# Editing a nanobody against a plant HMA domain-containing protein

The target is an HMA domain-containing protein from Mesangiospermae.

Target sequence: MSGRLCCMVLRLNIDCYGCFRKLRRTLLNMKEIETHLIEKQQCKVSVCGRLRPSDVAIKIRKKMNRRVEILEINEVEDEQTEQNQITSQ

Starting nanobody, numbered sequentially along the chain: DVQLVESGGGLVQPGGSLRLSCAASGFLESILTLSWFRQAPGKEREFIGAILLLRNRTYYADSEKGRFTISRDNSKNTLYLQMNSLRPEDTAVYYCAASSSFGYRDESKVNYWGQGTLVTVSS

This is the structural model for those sequences.
């Protein structure tokens, strides 16, 4: 559990309705992706998890059958995370 | 467009506490980090801490972990900075920042800045 968290931003063509749904399904089926955000209008997807960026990019390229560009990689340690508040007060 | 509005600054005595707020509004769907920076007179702007929104996790500059706490209210899109045990050297303009990058320590990655709120720590 104490492995390194990695967050990355990818760009790929997801302008079509079916492409967006296929991408969402693809990300949900990848256990190494713990959270994701799809920005359909900007053709970007951000993912975080205990993942290897090159492997994730390759899997998405294969599933989506299109070019995937890695825009950013950020590796973070998880030990500073306990101060976040999710507002349920 | 993203708009950031800081509030809560003012004059406080050494040893006191102050809570800053940053109300975020506008088109927030592409924002990955919300952060606090400050700029003391005659100094470069420096990173205080950030929240990575996708992870809902906070990260701090090494020098400030003990006295400052960052939190946010997801329902109101508001970022907070709780400052305790304030010292005169904490006198600065405090800025809220938003970025579409996970590179939260790098001010060149910031896409939107608030106008700042002045904190003066003086007896």
């Amino acid at each position: 559990m104490s492995g390194r968290l990695c967050c990355m931003v990818l760009r790929l063509n997801i302008d079509c309705y079916g492409c967006f749904r296929k991408l969402r399904r693809t990300l949900l089926n990848m256990k190494e992706i713990e959270t994701h955000l799809i920005e359909k209008q900007q053709c970007k997807v951000s993912v975080c998890g205990r993942l290897r960026p090159s492997d994730v990019a390759i899997k998405i390229r294969k599933k989506m059958n299109r070019r995937v560009e890695i825009l950013e990689i950020n590796e973070v340690e998880d030990e500073q995370t306990e101060q976040n508040q999710i507002t349920s007060q | 467009d993203v708009q950031l509005v800081e509030s809560g600054g003012g004059l406080v005595q050494p040893g006191g506490s102050l809570r800053l707020s940053c109300a975020a509004s506008g088109f927030l769907e592409s924002i990955l980090t919300l952060s606090w920076f400050r700029q003391a007179p005659g100094k470069e702007r420096e990173f205080i801490g950030a929240i990575l929104l996708l992870r809902n996790r906070t990260y701090y500059a090494d020098s400030e972990k003990g006295r400052f706490t960052i939190s946010r209210d997801n329902s109101k899109n508001t970022l907070y900075l709780q400052m305790n045990s304030l010292r005169p050297e904490d006198t600065a303009v405090y800025y809220c920042a938003a970025s579409s990058s996970f590179g939260y320590r790098d001010e060149s990655k910031v896409n939107y800045w608030g106008q700042g709120t002045l904190v003066t720590v003086s007896s």

All structures and binding effects here are computed predictions, and none has been tested in an experiment.

## Mutant 1: I51Y and F102W

The nanobody's Ile51, in CDR2, has no steady target contact. Its Phe102, in CDR3, rests against the target's Cys7, Met8, Val9, Ser46, Cys48, Glu72 and Asn74, with backbone hydrogen bonds to the last two.

The pair is expected to weaken binding, so the starting sequence remains the working design. The mutant has no reliable bound pose. Tryptophan may be too large for the site phenylalanine fills, although I51Y could also be responsible.

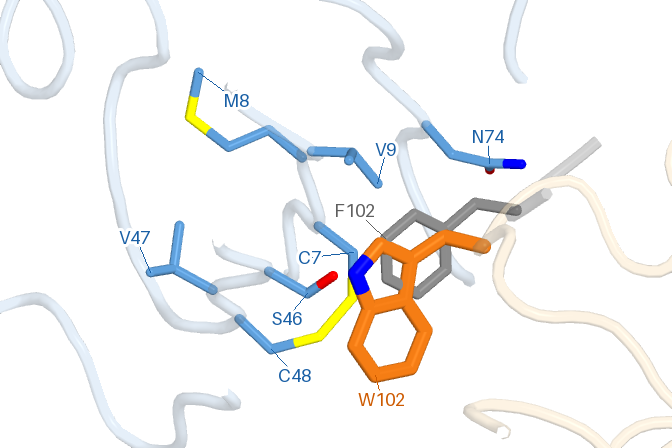
F102W, with the old side chain in gray, the new one in orange and target residues including Cys7, Val9 and Cys48 in blue. These views use one predicted model apiece and draw its polar contacts as dashes; the discussion ignores those that don't recur across predictions.

## Mutant 2: R55N

Arg55, in CDR2, lies against the target's Leu5, Cys7 and Cys48 and forms a salt bridge with its Glu34.

In the model, R55N appears to improve binding, and it enters the working design. Asn55 only grazes target Leu5, Thr35 and Cys48, but the pose shifts, bringing the nanobody's Arg57 against Leu5 and near the like-charged target Arg50. A long, charged side chain may suit this largely nonpolar patch poorly, even with a salt bridge available.

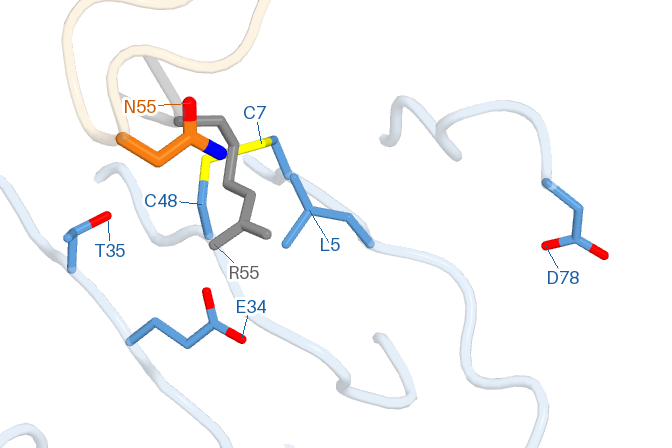
R55N with target Leu5, Cys7, Glu34, Thr35 and Cys48.

## Mutant 3: R57K

Arg57, also in CDR2, now touches the target's Leu5, pairs with its Glu34 and sits close to its Arg50.

Between R57K and the working design, the predicted advantage goes to the working design. The mutant cannot be placed on the target with confidence. Since lysine keeps the charge, arginine's reach or its broader hydrogen-bonding group may matter in this version of the interface.

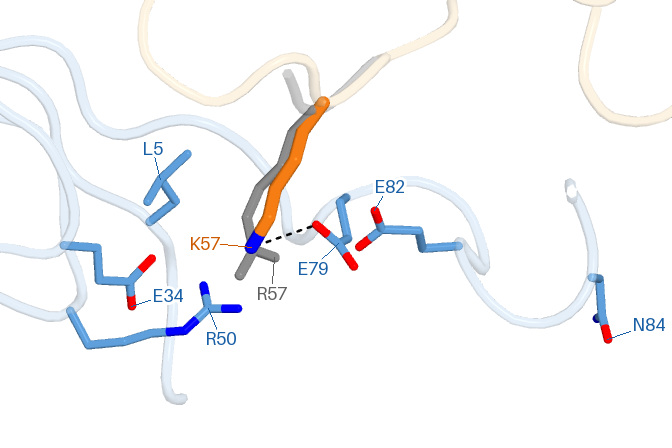
R57K with target Leu5, Glu34, Arg50 and Glu79.

## Mutant 4: S101D and Y104W

Both edits fall in CDR3, where Ser101 hydrogen-bonds to target Glu72 and Tyr104 brushes target Asn74.

Their predicted effect on binding, judged against the working design, is a large reduction. No dependable pose emerges. Aspartate would put a negative charge beside Glu72, plausibly trading a hydrogen bond for repulsion, but its effect cannot be separated from that of the bulkier Trp104.

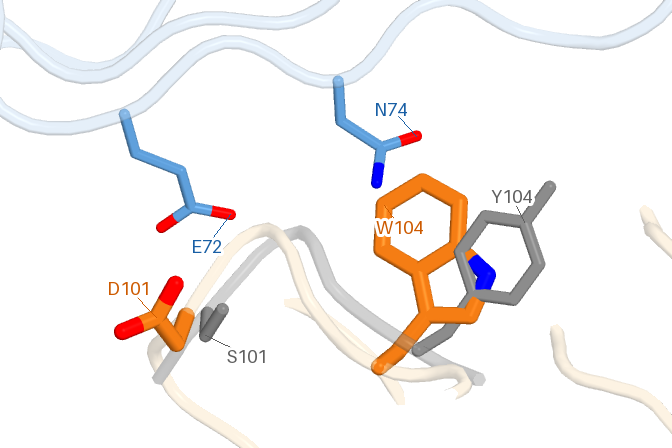
Y104W and S101D, laid onto the earlier design's pose, with target Glu72 and Asn74.

## Mutant 5: G103L

Gly103, in CDR3, has no side chain and meets target Glu72 through a backbone hydrogen bond.

G103L is expected to improve binding, and it joins R55N in the working design. The pose shifts, and Leu103 settles against target Asn74 while the neighboring Phe102 stops packing there. Leucine probably covers surface that glycine leaves open, enough to offset the loss of glycine's hydrogen bond.

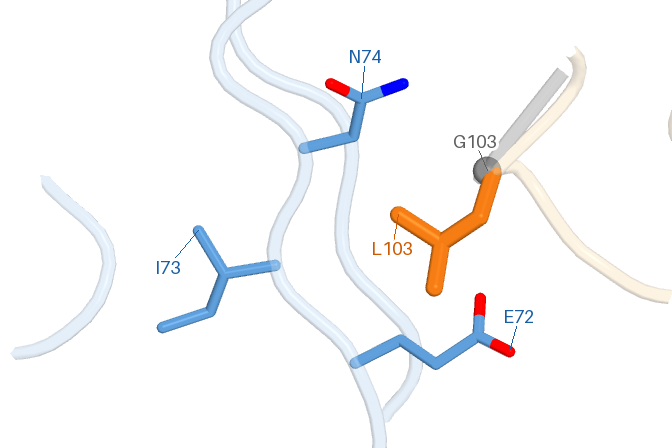
G103L with target Glu72, Ile73 and Asn74.

## Mutant 6: S30Y

Ser30, in CDR1, makes a hydrogen bond to Glu39 on a target strand.

S30Y appears to impair modeled binding and is dropped. Tyr30 leans on Glu39 without the hydrogen bond. As the pose shifts, the nanobody's Leu32 gains packing against target Ser46, and its Leu54 loses target Val47. Tyrosine also has a hydroxyl, but likely holds it too far out to replace serine's.

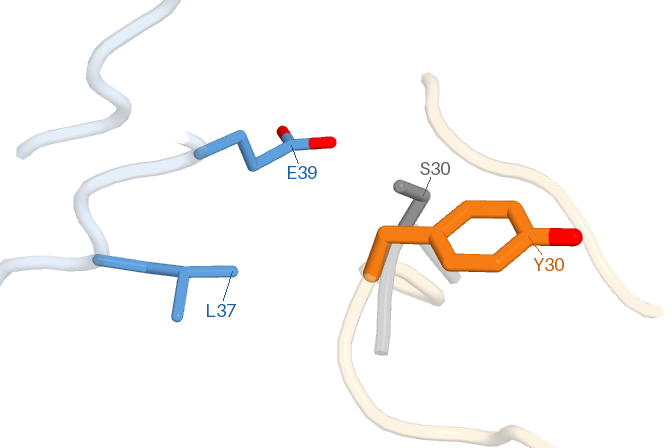
S30Y with target Leu37 and Glu39.

## Mutant 7: N55I and S100E

Asn55 makes only light contact with target Leu5, Cys7, Thr35 and Cys48. Ser100, in CDR3, has no steady partner on the target.

Against the working design, the mutant has a large advantage in predicted binding, and both edits are carried forward. Ile55 nestles against Leu5, Cys7 and Cys48, while Glu100 just reaches target Lys44. A compact hydrophobic side chain on a nonpolar patch is an appealing explanation, but attraction between Glu100 and Lys44 may contribute, and neither edit is tested alone.

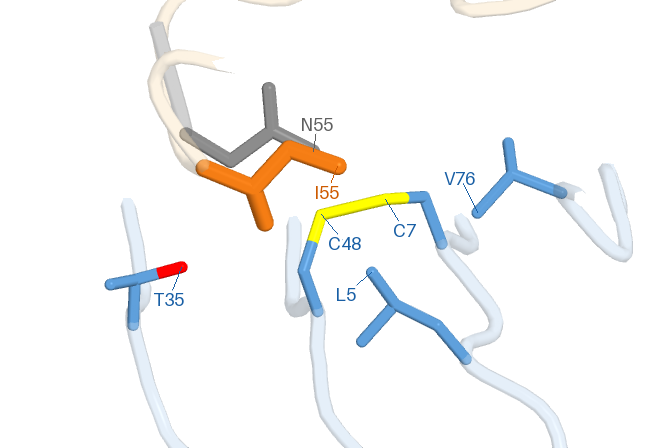
N55I with target Leu5, Cys7, Thr35 and Cys48.

## Mutant 8: L54I

Leu54, in CDR2, lies across the target's strand residues Thr35, His36, Ser46 and Cys48, with a backbone hydrogen bond to Thr35.

The computed effect of L54I is a reduction in binding relative to the working design. Ile54 keeps the hydrogen bond and the packing on Thr35 and Cys48, but trades His36 and Ser46 for target Leu37. In the shifted pose, the nanobody's Tyr59 gains packing on target Glu77, while its Ile55 loses target Leu5 and Cys7. Branching closer to the backbone seems to disturb the fit of both this residue and its neighbor.

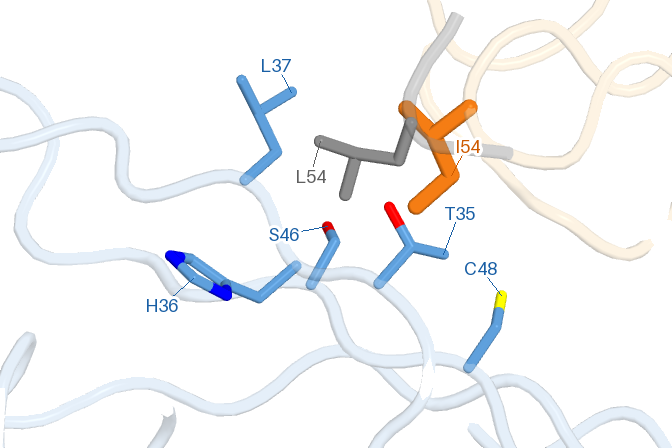
L54I with target Thr35, His36, Leu37, Ser46 and Cys48.

## Mutant 9: S30N and Y59H

Ser30 hydrogen-bonds to target Glu39. Tyr59, in CDR2, rests on target Val76 and Glu82 and hydrogen-bonds to the backbone of target Glu77.

These edits are expected to weaken binding, and neither is kept. Asn30 touches Glu39 without a hydrogen bond, and His59 only skims Val76 and Glu77. The pose shifts, restoring Phe102's packing on target Asn74 but placing the nanobody's Glu100 near the like-charged Glu39. Either lost hydrogen bond, or this repulsion, could explain the decline.

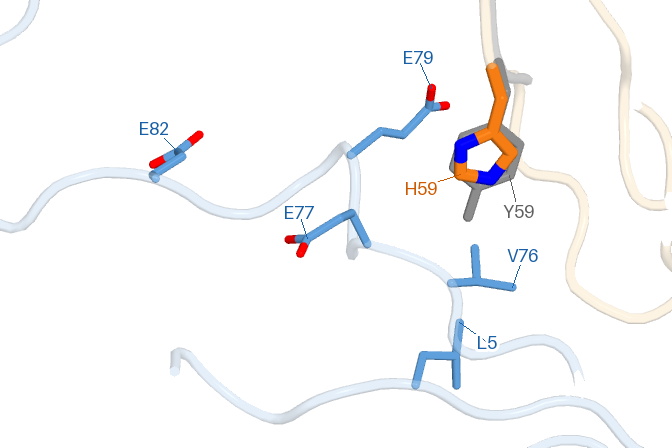
Y59H with target Val76, Glu77 and Glu82.

## Mutant 10: R57K

This edit returns in a changed setting. Arg57 still touches target Leu5 and sits near target Arg50, but its salt bridge now goes to target Glu79.

Here R57K appears to have essentially no effect on predicted binding, and the working design keeps arginine. Lys57 retains only the Leu5 contact, and a shift in pose brings the nanobody's Tyr59 against target Gln80. Losing the salt bridge may be balanced by escaping Arg50. Compared with mutant 3, this suggests that an edit's cost depends on the surrounding sequence.

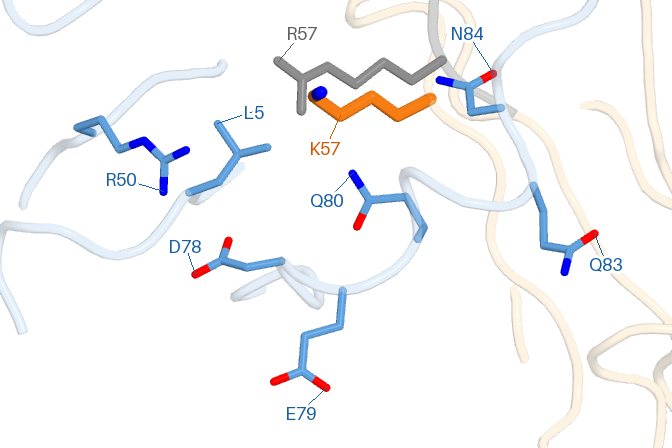
R57K with target Leu5, Arg50, Glu79 and Gln80.

## Mutant 11: N56L

Asn56 sits between two contact residues of CDR2 but has no steady target contact itself.

N56L versus the working design is a tie in predicted binding, and the edit is not kept. Leu56 finds no partner either, though the pose shifts and the nanobody's Tyr59 gains packing on target Glu77. Added hydrophobicity presumably offers little where there is no target surface to cover.

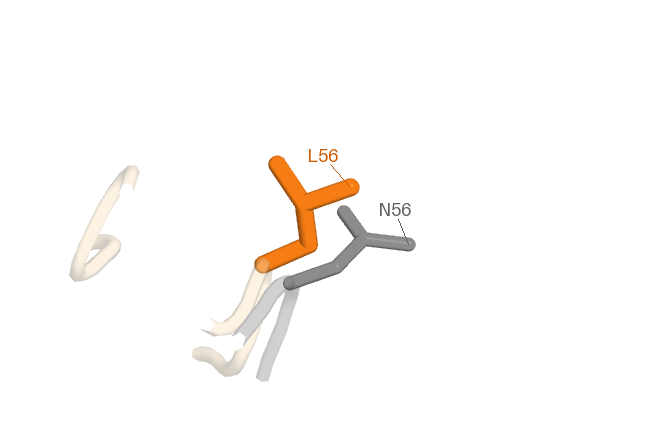
N56L, with no target residue close enough to be drawn.

## Mutant 12: R57Y and R105K

Arg57 touches target Leu5 and pairs with target Glu79. Arg105, in CDR3, makes no lasting contact with the target.

Judged against the working design, the predicted effect is a reduction in binding. Tyr57 lies on target Val76 instead, and Lys105 grazes Glu79. The nanobody's Leu54 and Tyr59 lose their packing on target His36 and Val76, respectively. The new ring may compete with Tyr59 for Val76, although R105K could share the blame.

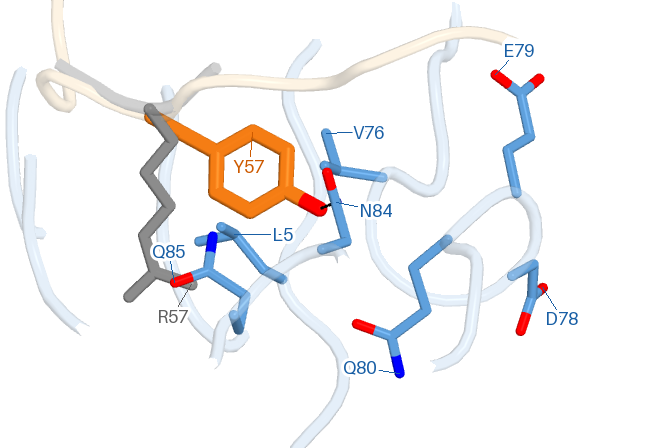
R57Y with target Leu5, Val76 and Glu79.

## Mutant 13: L52I and R105F

Leu52, in CDR2, lightly touches target Cys7 and Val76, while Arg105 has no steady target partner.

The pair is expected to leave binding about as it is, so the working design stands. Ile52 sits more firmly on Cys7, and Phe105 makes no steady contact. Meanwhile the nanobody's Ile55 loses Cys7 and its Leu54 loses target His36, so packing seems to be redistributed without a net gain.

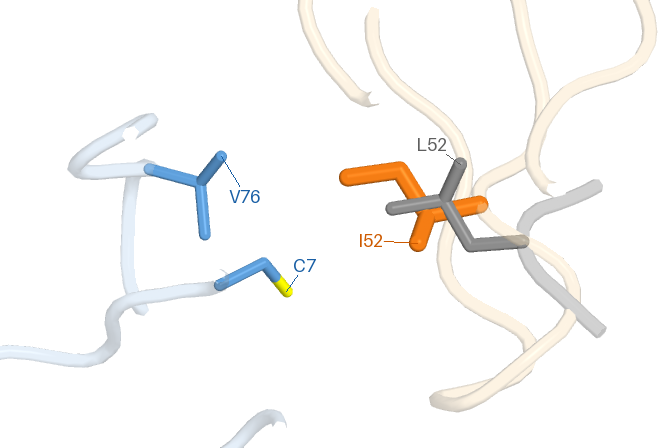
L52I with target Cys7 and Val76.

## Mutant 14: Y104R

Tyr104, in CDR3, makes glancing contact with target Asn74 and Val76.

In the model, Y104R appears to impair binding severely, and it is discarded. Yet Arg104 hydrogen-bonds to Asn74, and in the shifted pose the nanobody's Phe102 gains packing on target Glu72 and Asn74. These contacts do not explain the loss. One possibility is that tyrosine supports the shape of CDR3.

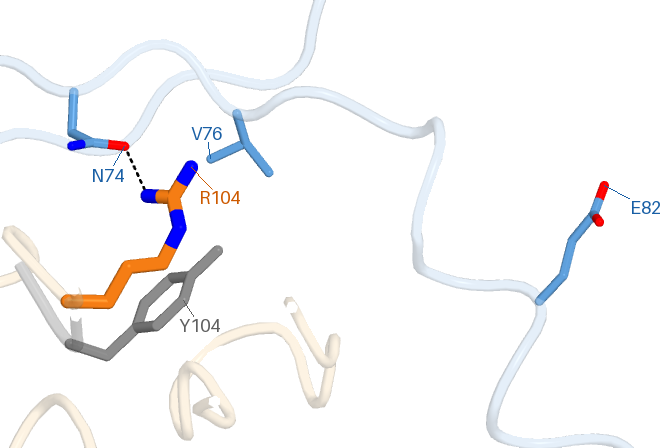
Y104R with target Asn74, Val76 and Glu82.

## Mutant 15: Y59V

Tyr59 lies against target Val76 and Glu82 and hydrogen-bonds to the target backbone at Glu77.

Y59V and the working design come out about even in predicted binding, and tyrosine stays. Val59 only brushes Val76 and Glu77, and the nanobody's Ile55 and Arg57 lose target Cys7 and Leu5, respectively. However, its Tyr104 now hydrogen-bonds to the Glu77 backbone and its Arg105 forms a salt bridge with that residue, so CDR3 may be compensating.

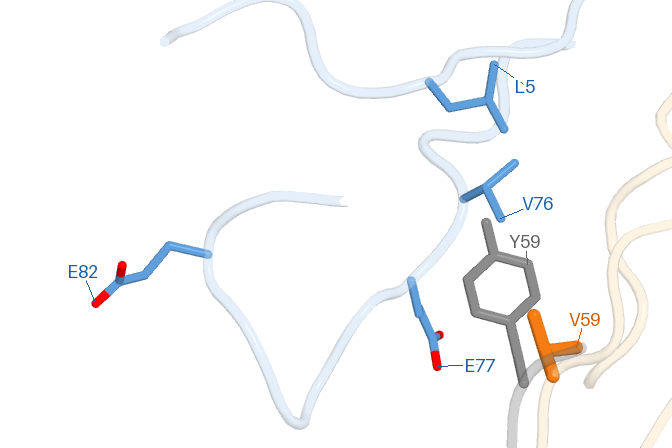
Y59V with target Leu5, Val76, Glu77 and Glu82.

## Mutant 16: Y104P

Proline replaces Tyr104, the CDR3 residue that skims target Asn74 and Val76.

The computed effect on binding, relative to the working design, is a large reduction. Pro104 still grazes Asn74, and so small a change in contacts hardly accounts for the result. Like arginine, proline removes the aromatic ring, and it also restricts the backbone, which fits a possible structural role for tyrosine.

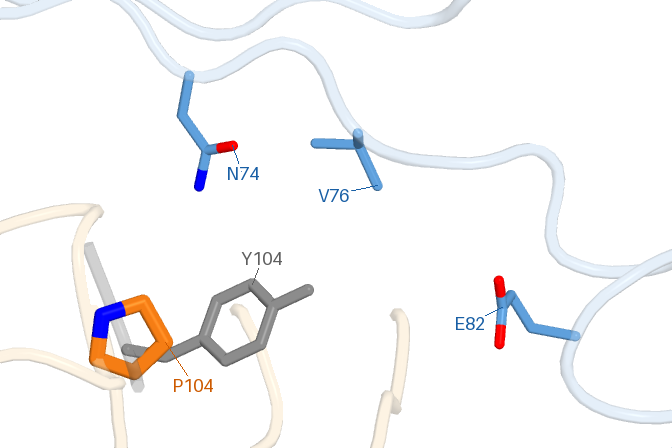
Y104P with target Asn74, Val76 and Glu82.

## Mutant 17: L32W

Leu32, in CDR1, is in light contact with Val9, Leu37 and Ser46 on the target's strands.

L32W is expected to weaken binding greatly, so leucine remains. The mutant has no convincing bound pose. Tryptophan probably needs more room than this spot offers, since a light contact need not mean there is space to fill.

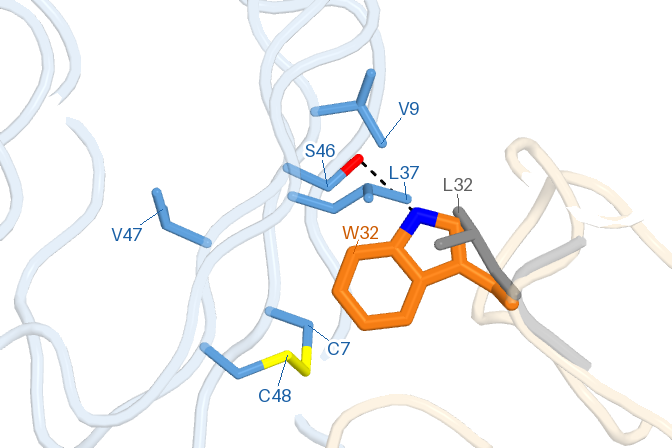
L32W with target Val9, Leu37 and Ser46.

## Mutant 18: R57K and T58A

Arg57 touches target Leu5, pairs with target Glu79 and lies near target Arg50. Its CDR2 neighbor Thr58 just reaches target Glu82.

Together the edits appear to have little effect on modeled binding, and neither is kept. Lys57 holds only Leu5, Ala58 brushes target Gln80 and Thr81, and the pose shifts to let the nanobody's Tyr59 pack on target Glu77. Since R57K alone ties on this same design, the threonine side chain probably contributes little.

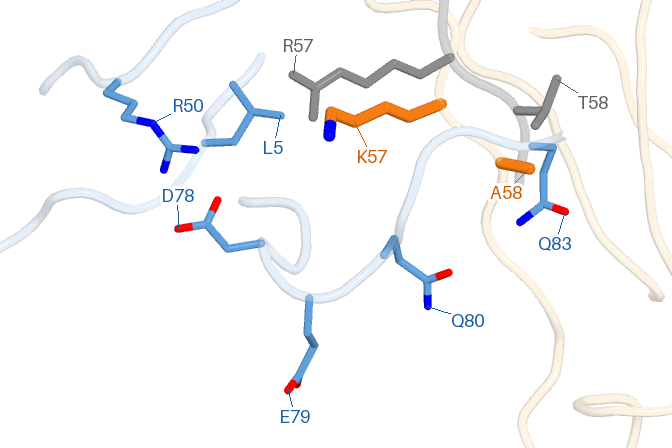
R57K and T58A with target Leu5, Arg50, Glu79 and Gln80.

## What this target wants from a binder

The best design overall is mutant 7, which differs from the start by R55I, S100E and G103L. Its predicted binding is far better than the starting nanobody's, and its interface is modeled with confidence.

Final sequence: DVQLVESGGGLVQPGGSLRLSCAASGFLESILTLSWFRQAPGKEREFIGAILLLINRTYYADSEKGRFTISRDNSKNTLYLQMNSLRPEDTAVYYCAASESFLYRDESKVNYWGQGTLVTVSS

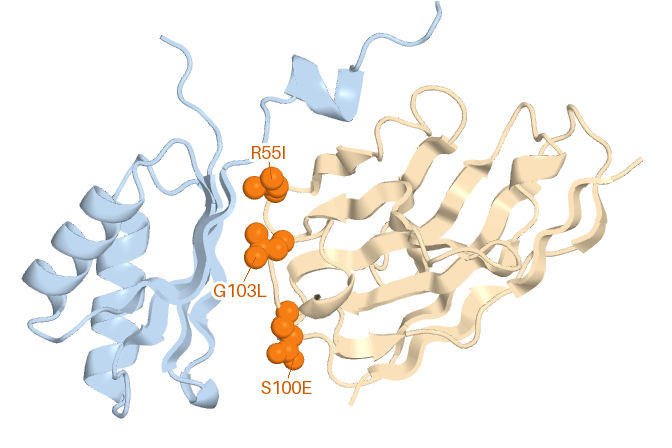
The whole final complex, with the target in pale blue, the nanobody in pale orange and the side chains that differ from the start as orange spheres.

The predictions favor well-fitted hydrophobic side chains on the target's strands around Cys7, Ser46 and Cys48. The nanobody's Phe102 and Leu54 make the broadest contacts there, with leucine preferred over isoleucine at 54. Position 55 does better uncharged and fares best as isoleucine, tested only alongside Glu100. At 103, leucine beats glycine and covers target Glu72 and Asn74 in the final complex.

Around this core, the favored design keeps small hydrogen-bond donors, Ser30 and Ser101, facing target Glu39 and Glu72. Arg57 and Tyr59 extend the interface toward the target's acidic stretch around Glu79, though in the final setting lysine at 57 or valine at 59 does about as well. Edits at nanobody positions 52, 56, 58 and 105 bring no predicted gain.

The predictions argue against large rings at nanobody positions 30 and 32. Paired edits also suggest caution with tryptophan at 102, tyrosine at 57 and a negative charge at 101. Finally, they favor keeping Tyr104: its contacts are slight, yet every mutant that replaces it is predicted to bind far worse.